Researcher: The surface to cover belongs to a DUF1330 domain-containing protein from Bacteroidota. It is one helix with the loops at its ends, plus a neighboring patch of loop and strand. The binder is a nanobody, numbered here straight along its chain. These are the two starting sequences.

Target: MATVVTRHKVGDAKAWIAGHQDRLDLFAPAITSYKAFQDMDDPNSVVLVIEVTDLELLGSIINDPKNQGIKDKHTVLEPITMSMEIIY

Starting binder: QVQLQESGGGLVQPGGSLRLSCAASGFTFSSYFMRWYRQAPGEEREFVAFISWSGRYTNYADSVKGRFTISRDNGKNTLYLQMNSLKPEDTAVYFCVALTFTSPESWGQGTQVTVSS

Predicted complex (target, then binder):
């Protein structure tokens, strides 16, 4: 189990926010939960804090070209940055 | 720098087989997702196959399912595409592609596969 943080831009924040259930359904095999955040200065910059059970599966879902339609529907813009929790 | 070199292309008759290889260097191969794409003359690049960094997860374009097998050997830093039951519509330049979660795709130079009687 690992905590992962992603950040990316969106073309339409309302469309992205409305896609919450689609995102949960898509990621469900690889995660237990996520929290979503919107940048206080740029409403089109969004963050997910994700509790991940299978990081390889999550990356496979994100990078599968067959899921591009969902990214397009929710106006996800590249690049997507991803940060791992530092474990001391 | 990510370096990718495809090999194994050539001329083959319909129904034949080829195995493509992609030699990788300049990065930690076992940390990268890998894809095969192809491009026929006058066409856009088409997704062929995907493999996760350990090889546990794979996916294929519907047009190649059951005929093509993607695999990787992380000990040899090599990606493979086994192509069986080849058809004339499989004729294309085949590219290996490397990516992480967030990095831009890195593309090889391509290897030509020609399926012709």
């Amino acid at each position: 189990m690992a905590t992962v943080v992603t950040r990316h831009k969106v073309g339409d924040a309302k469309a992205w926010i409305a896609g919450h259930q689609d995102r949960l359904d898509l990621f469900a095999p690889a995660i237990t939960s996520y929290k979503a955040f919107q940048d206080m200065d740029d409403p089109n910059s969004v963050v997910l804090v994700i509790e991940v059970t299978d990081l390889e599966l999550l990356g496979s879902i994100i990078n599968d070209p067959k899921n591009q339609g969902i990214k397009d529907k929710h106006t996800v813009l590249e690049p997507i940055t991803m940060s791992m929790e530092i474990i001391y | 720098q990510v370096q990718l070199q495809e090999s194994g292309g050539g001329l083959v008759q319909p129904g034949g087989s080829l195995r493509l290889s992609c030699a990788a260097s300049g990065f930690t191969f076992s940390s990268y997702f890998m894809r095969w794409y192809r491009q026929a003359p006058g066409e856009e690049r088409e997704f062929v196959a995907f493999i996760s960094w350990s090889g546990r997860y794979t996916n294929y374009a519907d047009s190649v399912k059951g005929r093509f097998t993607i695999s990787r050997d992380n000990g040899k830093n090599t990606l493979y595409l086994q192509m069986n039951s080849l058809k004339p519509e499989d004729t294309a330049v085949y590219f290996c592609v490397a990516l992480t979660f967030t990095s831009p795709e890195s593309w090889g130079q391509g290897t030509q596969v020609t399926v012709s009687s």

What holds them together at the outset?

Modeller: Everything here, structures and binding effects alike, is computed; nothing has been measured. In the model, the target's helix runs through Leu55, Glu56, Gly59, Ser60 and Asn63, and the loop after it holds Asp64, Pro65 and Lys66. The binder's CDR2 covers the acidic start, where Arg56 forms salt bridges with target Asp54 and Glu56. Binder Phe33, Phe50 and Phe101 pack along the helix, and binder Asp62 pairs with target Lys66. This starting design is the first reference.

Researcher: Take two CDR2 edits together, Phe50Trp and Trp53Ser. Phe50 packs against target Ser60 and Asn63. Trp53 lies on Leu55 and Glu56 and gives Glu56 a backbone hydrogen bond. What happens?

Modeller: Computed binding goes down by a large margin, so the reference stays. The model finds no placement it trusts for this mutant, so there are no new contacts to read. Serine lacks the broad ring that covers Leu55, which may matter, but the pair can't be split.

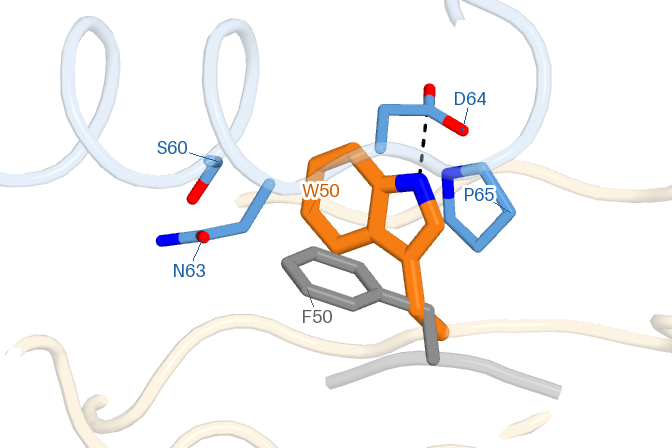
Close-up of Phe50Trp, old side chain gray and new one orange, with target residues Ser60, Asn63, Asp64 and Pro65 in blue. In every panel, a dashed line is a polar contact in that particular model; some don't hold up in repeat predictions, and the text doesn't count them.

Researcher: Next is Tyr57Phe, also in CDR2. The tyrosine hydrogen-bonds to target Asp54 and packs on Glu56 and Leu57.

Modeller: The edit is predicted to be harmless, with binding about level, and the reference is kept. Phe57 still packs on Glu56 and Leu57 and adds Ser60, while binder Thr102 loses its contact with Ile80. The ring seems to matter more here than the hydroxyl.

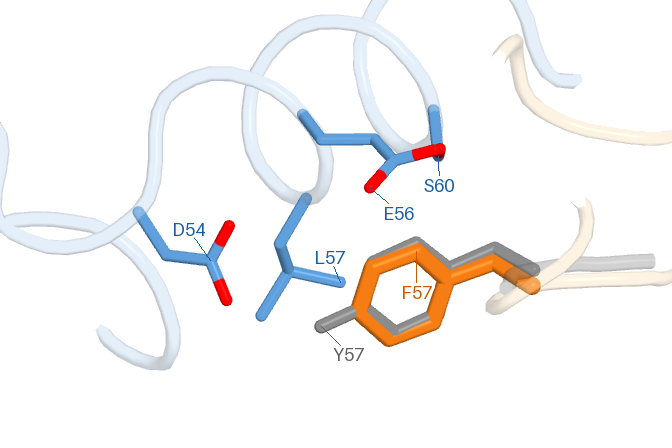
Close-up of Tyr57Phe with target residues Asp54, Glu56, Leu57 and Ser60.

Researcher: Now Ser31Lys in CDR1 with Thr102Ser in CDR3. Ser31 has no steady contact with the target; Thr102 packs on Ile80 and Thr81.

Modeller: The calculation sees practically no difference, and neither edit is carried forward. Lys31 finds no steady partner either, Ser102 only grazes Pro79 and Ile80, and binder Phe47 picks up Lys66. Perhaps the contacts of Thr102 are worth little, though two small effects could also cancel.

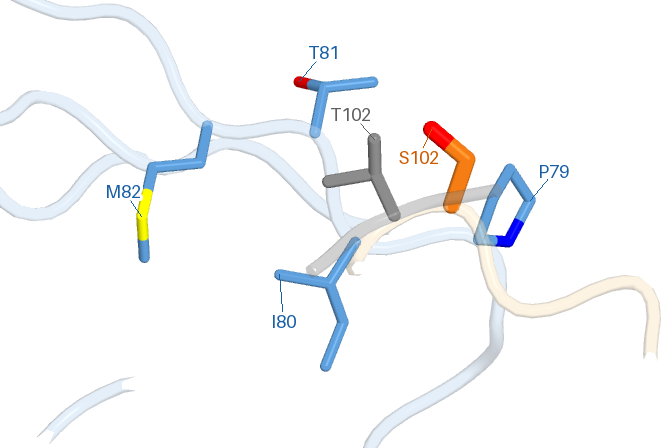
Close-up of Thr102Ser with target residues Pro79, Ile80, Thr81 and Met82.

Researcher: What about Arg35Tyr in CDR1 with Leu99His in CDR3? Arg35 hydrogen-bonds to the backbone of target Asn63 and packs on Pro65, and Leu99 packs on Asn63.

Modeller: This pair is favored by the calculation, and the mutant becomes the new reference with both edits. Tyr35 keeps both of the arginine's contacts, and His99 now hydrogen-bonds to Asn63. Nearby, Phe33 gains Asn63, Phe47 gains Lys66 and Phe50 gains Pro65, while Phe101 loses Leu55 and Thr102 loses Ile80. A polar histidine probably suits polar Asn63 better than leucine does, but this mutant can't say which edit does the work.

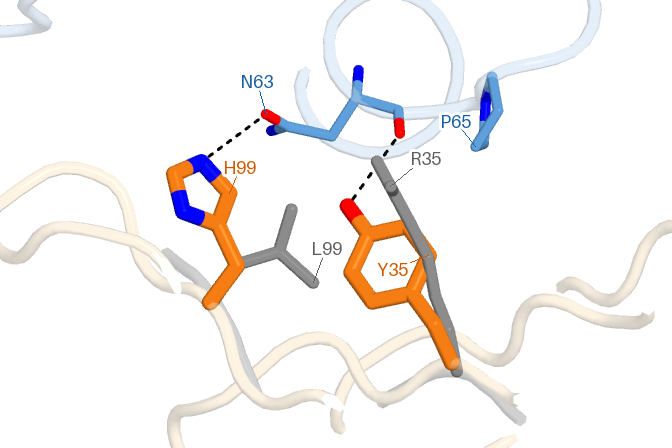
Close-up of Arg35Tyr and Leu99His with target residues Asn63 and Pro65.

Researcher: On that reference, try Ser54Ala and Tyr57Ser, both in CDR2. Ser54 hydrogen-bonds to target Glu56 through both backbone and side chain. Tyr57 bonds to Asp54 and packs on Glu56, Leu57 and Ser60.

Modeller: Together they are predicted to be very harmful, and the reference stands. The mutant's pose is too uncertain to interpret. Alanine can't make the side-chain hydrogen bond and serine has no ring to pack, so either loss might contribute.

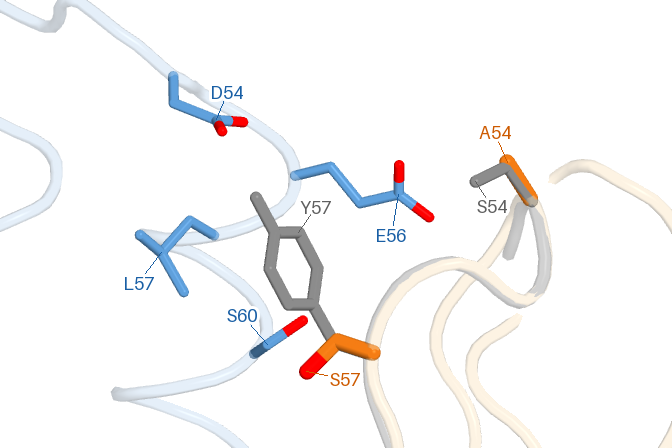
Close-up of Tyr57Ser and Ser54Ala laid onto the earlier design's pose, with target residues Asp54, Glu56, Leu57 and Ser60.

Researcher: Then a single edit in CDR1, Phe33Leu. The phenylalanine packs on target Gly59, Ser60 and Asn63.

Modeller: Computed binding drops a long way, and Phe33 remains. Leu33 reaches only Asn63. Phe50 also loses Pro65, and Tyr57 loses Ser60. The likely reason is size: leucine is smaller than the aromatic ring and covers less of the helix.

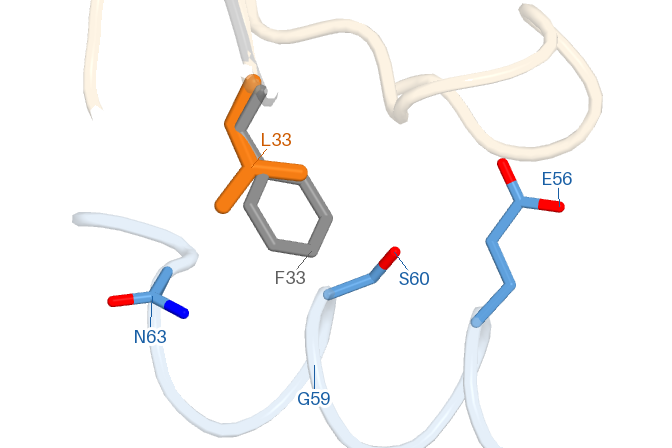
Close-up of Phe33Leu with target residues Glu56, Gly59, Ser60 and Asn63.

Researcher: Asn59Ser, at the end of CDR2? The asparagine hydrogen-bonds to target Asp64 and packs on it.

Modeller: Computed binding goes up, so Ser59 joins the reference. The serine keeps the hydrogen bond but not the packing, and Tyr57 loses Ser60. Binder Lys65 is also no longer close to target Lys66. Easing that clash of like charges may help, though the contacts alone don't settle it.

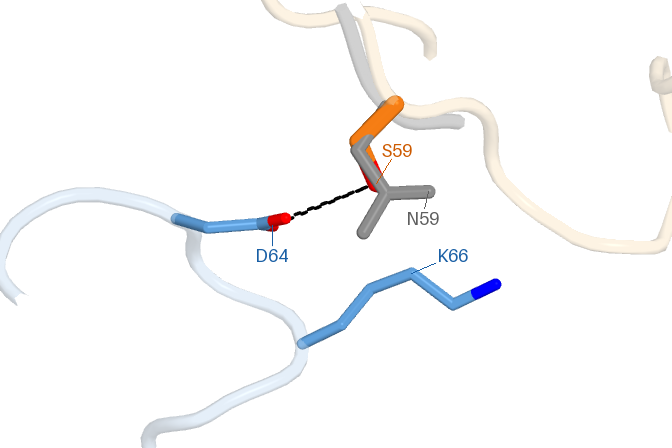
Close-up of Asn59Ser with target residues Asp64 and Lys66.

Researcher: Consider Phe33His with Gly55Leu. Phe33 still packs on Gly59, Ser60 and Asn63, and Gly55, in CDR2, only brushes target Glu56.

Modeller: The pair is strongly disfavored by the calculation and goes no further. No reliable pose emerges. Histidine is smaller and more polar than phenylalanine, which could weaken the packing, but the bulk added at position 55 may be just as much to blame.

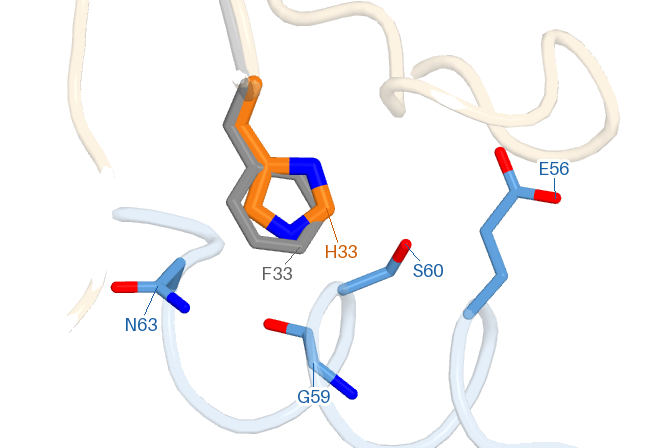
Close-up of Phe33His laid onto the earlier design's pose, with target residues Glu56, Gly59, Ser60 and Asn63.

Researcher: And Ser54Val with Phe101Asp? Ser54 holds its two hydrogen bonds to Glu56, while Phe101, in CDR3, packs on target Leu55, Gly59 and Met82.

Modeller: Another large predicted loss, and the reference is unchanged. The model can't place this mutant with any certainty. A charged aspartate is a poor match for greasy Leu55 and Met82, and valine can't replace the serine's side-chain hydrogen bond; the two effects remain tangled.

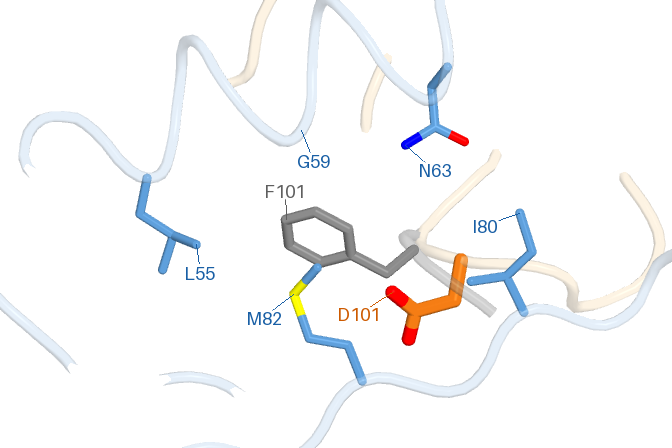
Close-up of Phe101Asp laid onto the earlier design's pose, with target residues Leu55, Gly59, Asn63, Ile80 and Met82.

Researcher: Suppose position 35 goes back to arginine: Tyr35Arg, alone. The tyrosine bonds to the backbone of Asn63 and packs on Pro65.

Modeller: The reversal is predicted to be harmful, so Tyr35 stays. Arg35 makes the same two contacts itself, but Phe33 loses Ser60 and His99 loses its hydrogen bond to Asn63. The tyrosine may therefore help by suiting its neighbors, and in this reference its benefit is now isolated.

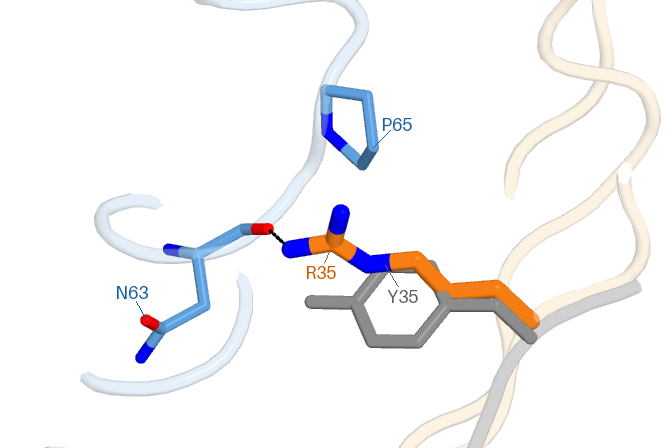
Close-up of Tyr35Arg with target residues Asn63 and Pro65.

Researcher: Ser52Asp, in CDR2. The serine packs on target Glu56 and hydrogen-bonds to it.

Modeller: Computed binding falls sharply, and the edit is dropped. No trustworthy pose comes back. The probable cause is charge: aspartate puts a negative group beside the negative Glu56.

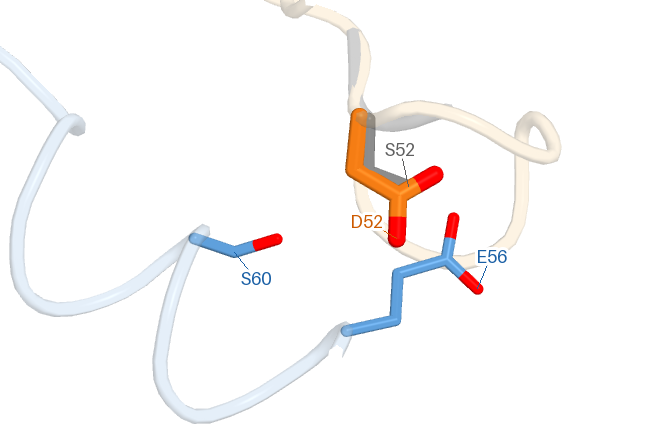
Close-up of Ser52Asp laid onto the earlier design's pose, with target residues Glu56 and Ser60.

Researcher: Back to position 33 with Phe33Val. The phenylalanine's contacts are still Gly59, Ser60 and Asn63.

Modeller: This is disfavored by the calculation, and the reference keeps its phenylalanine. Val33 touches Asn63 but neither Gly59 nor Ser60. As with leucine, a smaller side chain without a ring seems to leave the helix less well covered.

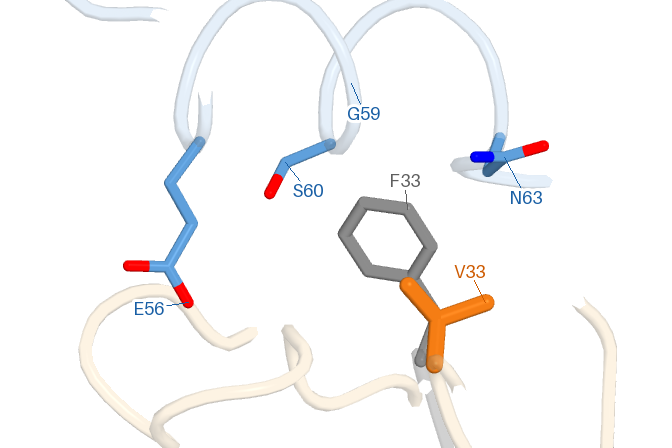
Close-up of Phe33Val with target residues Glu56, Gly59, Ser60 and Asn63.

Researcher: Now Tyr35Arg together with Thr100Ser. Tyr35 is as before, and Thr100, in CDR3, makes only a marginal contact with Asn63.

Modeller: Computed binding goes down, and neither edit is adopted. Arg35 again bonds to the backbone of Asn63 and packs on Pro65, and Ser100 is as marginal as the threonine. Since Tyr35Arg is harmful in the predictions by itself, it probably accounts for much of this; Thr100Ser at least doesn't rescue it.

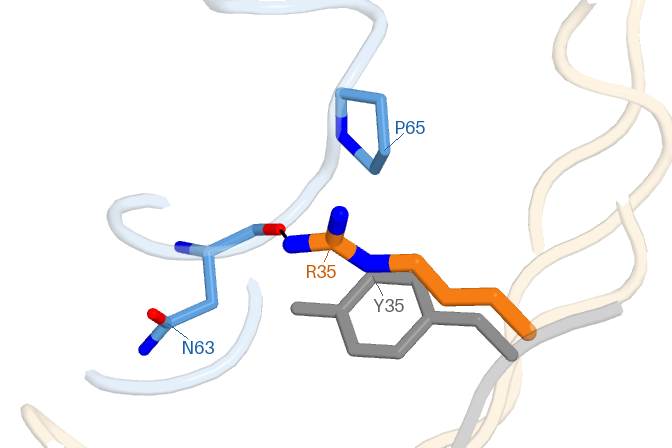
Close-up of Tyr35Arg with target residues Asn63 and Pro65.

Researcher: Two CDR3 edits, His99Tyr and Phe101Ile. His99 hydrogen-bonds to Asn63; Phe101 packs on Leu55, Gly59 and Met82.

Modeller: The mutant is predicted to be worse than the reference, which carries on as it was. Tyr99 packs on Asn63 without the hydrogen bond, and Ile101 holds only Met82. Binder Lys65 also sits near target Lys66 again. Isoleucine's smaller, ringless side chain may explain the lost packing, but the edits aren't separated.

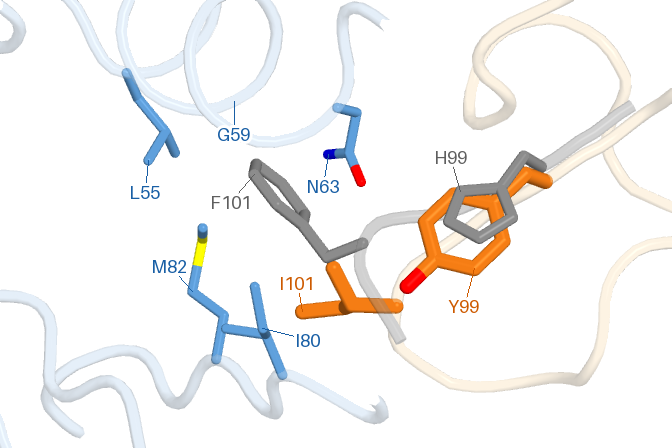
Close-up of Phe101Ile and His99Tyr with target residues Leu55, Gly59, Asn63, Ile80 and Met82.

Researcher: Phe33Tyr with His99Thr? Phe33 packs on Gly59, Ser60 and Asn63, and His99 bonds to Asn63.

Modeller: Computed binding holds steady, so the reference is retained. Tyr33 packs on Gly59 and Ser60 and hydrogen-bonds to the backbone of Glu56, while Thr99 hardly meets Asn63. Phe101 gains a backbone hydrogen bond to Asn63, Thr102 gains one to the backbone of Ile80, and Arg56 no longer packs on Glu56. Gains and losses may balance; tyrosine does keep an aromatic ring at position 33.

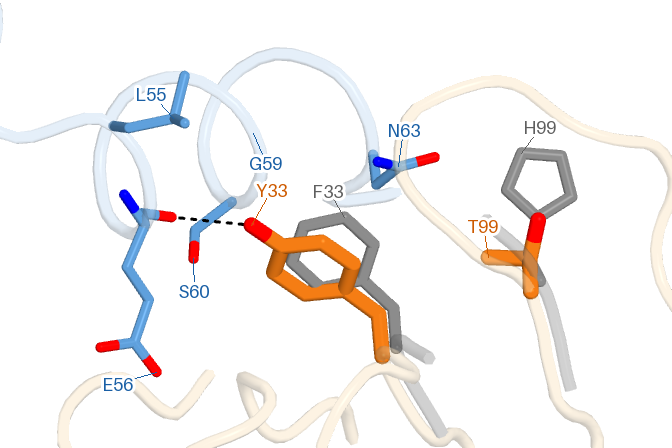
Close-up of Phe33Tyr and His99Thr with target residues Leu55, Glu56, Gly59, Ser60 and Asn63.

Researcher: Thr100Ser again, this time with Pro104Gly, both in CDR3. Thr100 barely meets Asn63, and Pro104 has no steady contact with the target.

Modeller: The pair is predicted to be helpful, and both edits enter the reference. Neither Ser100 nor Gly104 has a steady contact with the target, so the contacts don't explain the gain, and it can't be assigned to one edit.

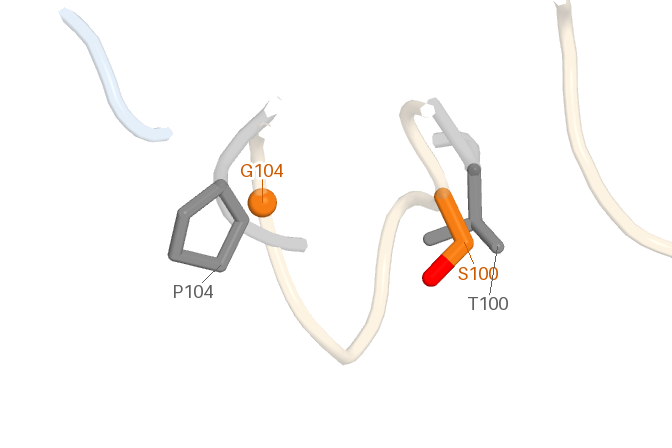
Close-up of Thr100Ser and Pro104Gly, with no target residue close enough to be drawn.

Researcher: Which design stands at the end, and what does it carry?

Modeller: That last mutant is the overall best, with computed binding far above the starting design's. It combines Arg35Tyr, Asn59Ser, Leu99His, Thr100Ser and Pro104Gly.

Final binder: QVQLQESGGGLVQPGGSLRLSCAASGFTFSSYFMYWYRQAPGEEREFVAFISWSGRYTSYADSVKGRFTISRDNGKNTLYLQMNSLKPEDTAVYFCVAHSFTSGESWGQGTQVTVSS

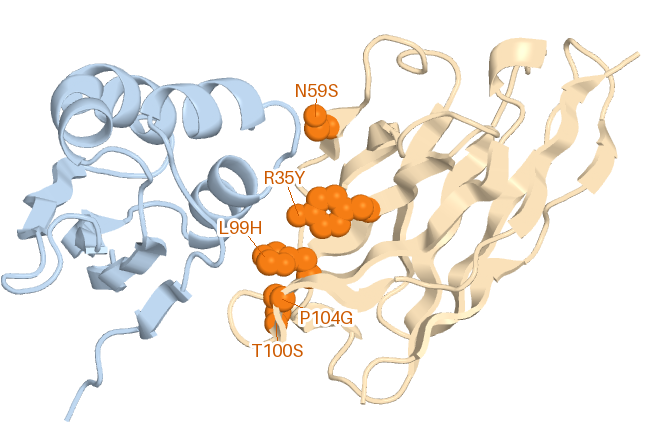
The whole final complex, target pale blue and binder pale orange, with the side chains that differ from the start as orange spheres.

Researcher: So what does this target want from a binder?

Modeller: The predictions favor a large aromatic at position 33, against Gly59 and Ser60. Leucine and valine each fail there alone, while tyrosine is tolerated alongside His99Thr. They favor tyrosine over arginine at 35 and serine over asparagine at 59, facing Asp64.

Around acidic Glu56, they favor a small, polar serine at 52 and warn against adding negative charge. Ser54 looks worth keeping for its hydrogen bonds, though it was only ever changed with a partner. Arg56 and Asp62 form salt bridges in the final model but were never tested. At 57 an aromatic ring seems enough, since phenylalanine matches tyrosine; serine there was tried only in a pair.

Phe101 appears to suit the greasy patch near Met82, and aspartate or isoleucine there came with losses, again in pairs. A polar histidine at 99 fits Asn63, but its own share is unproven. Keeping Phe50 and Trp53 is the cautious choice, as their joint replacement did badly. The gain from Ser100 and Gly104 is a reminder that contacts don't explain everything, and whether any of these designs really binds remains unknown.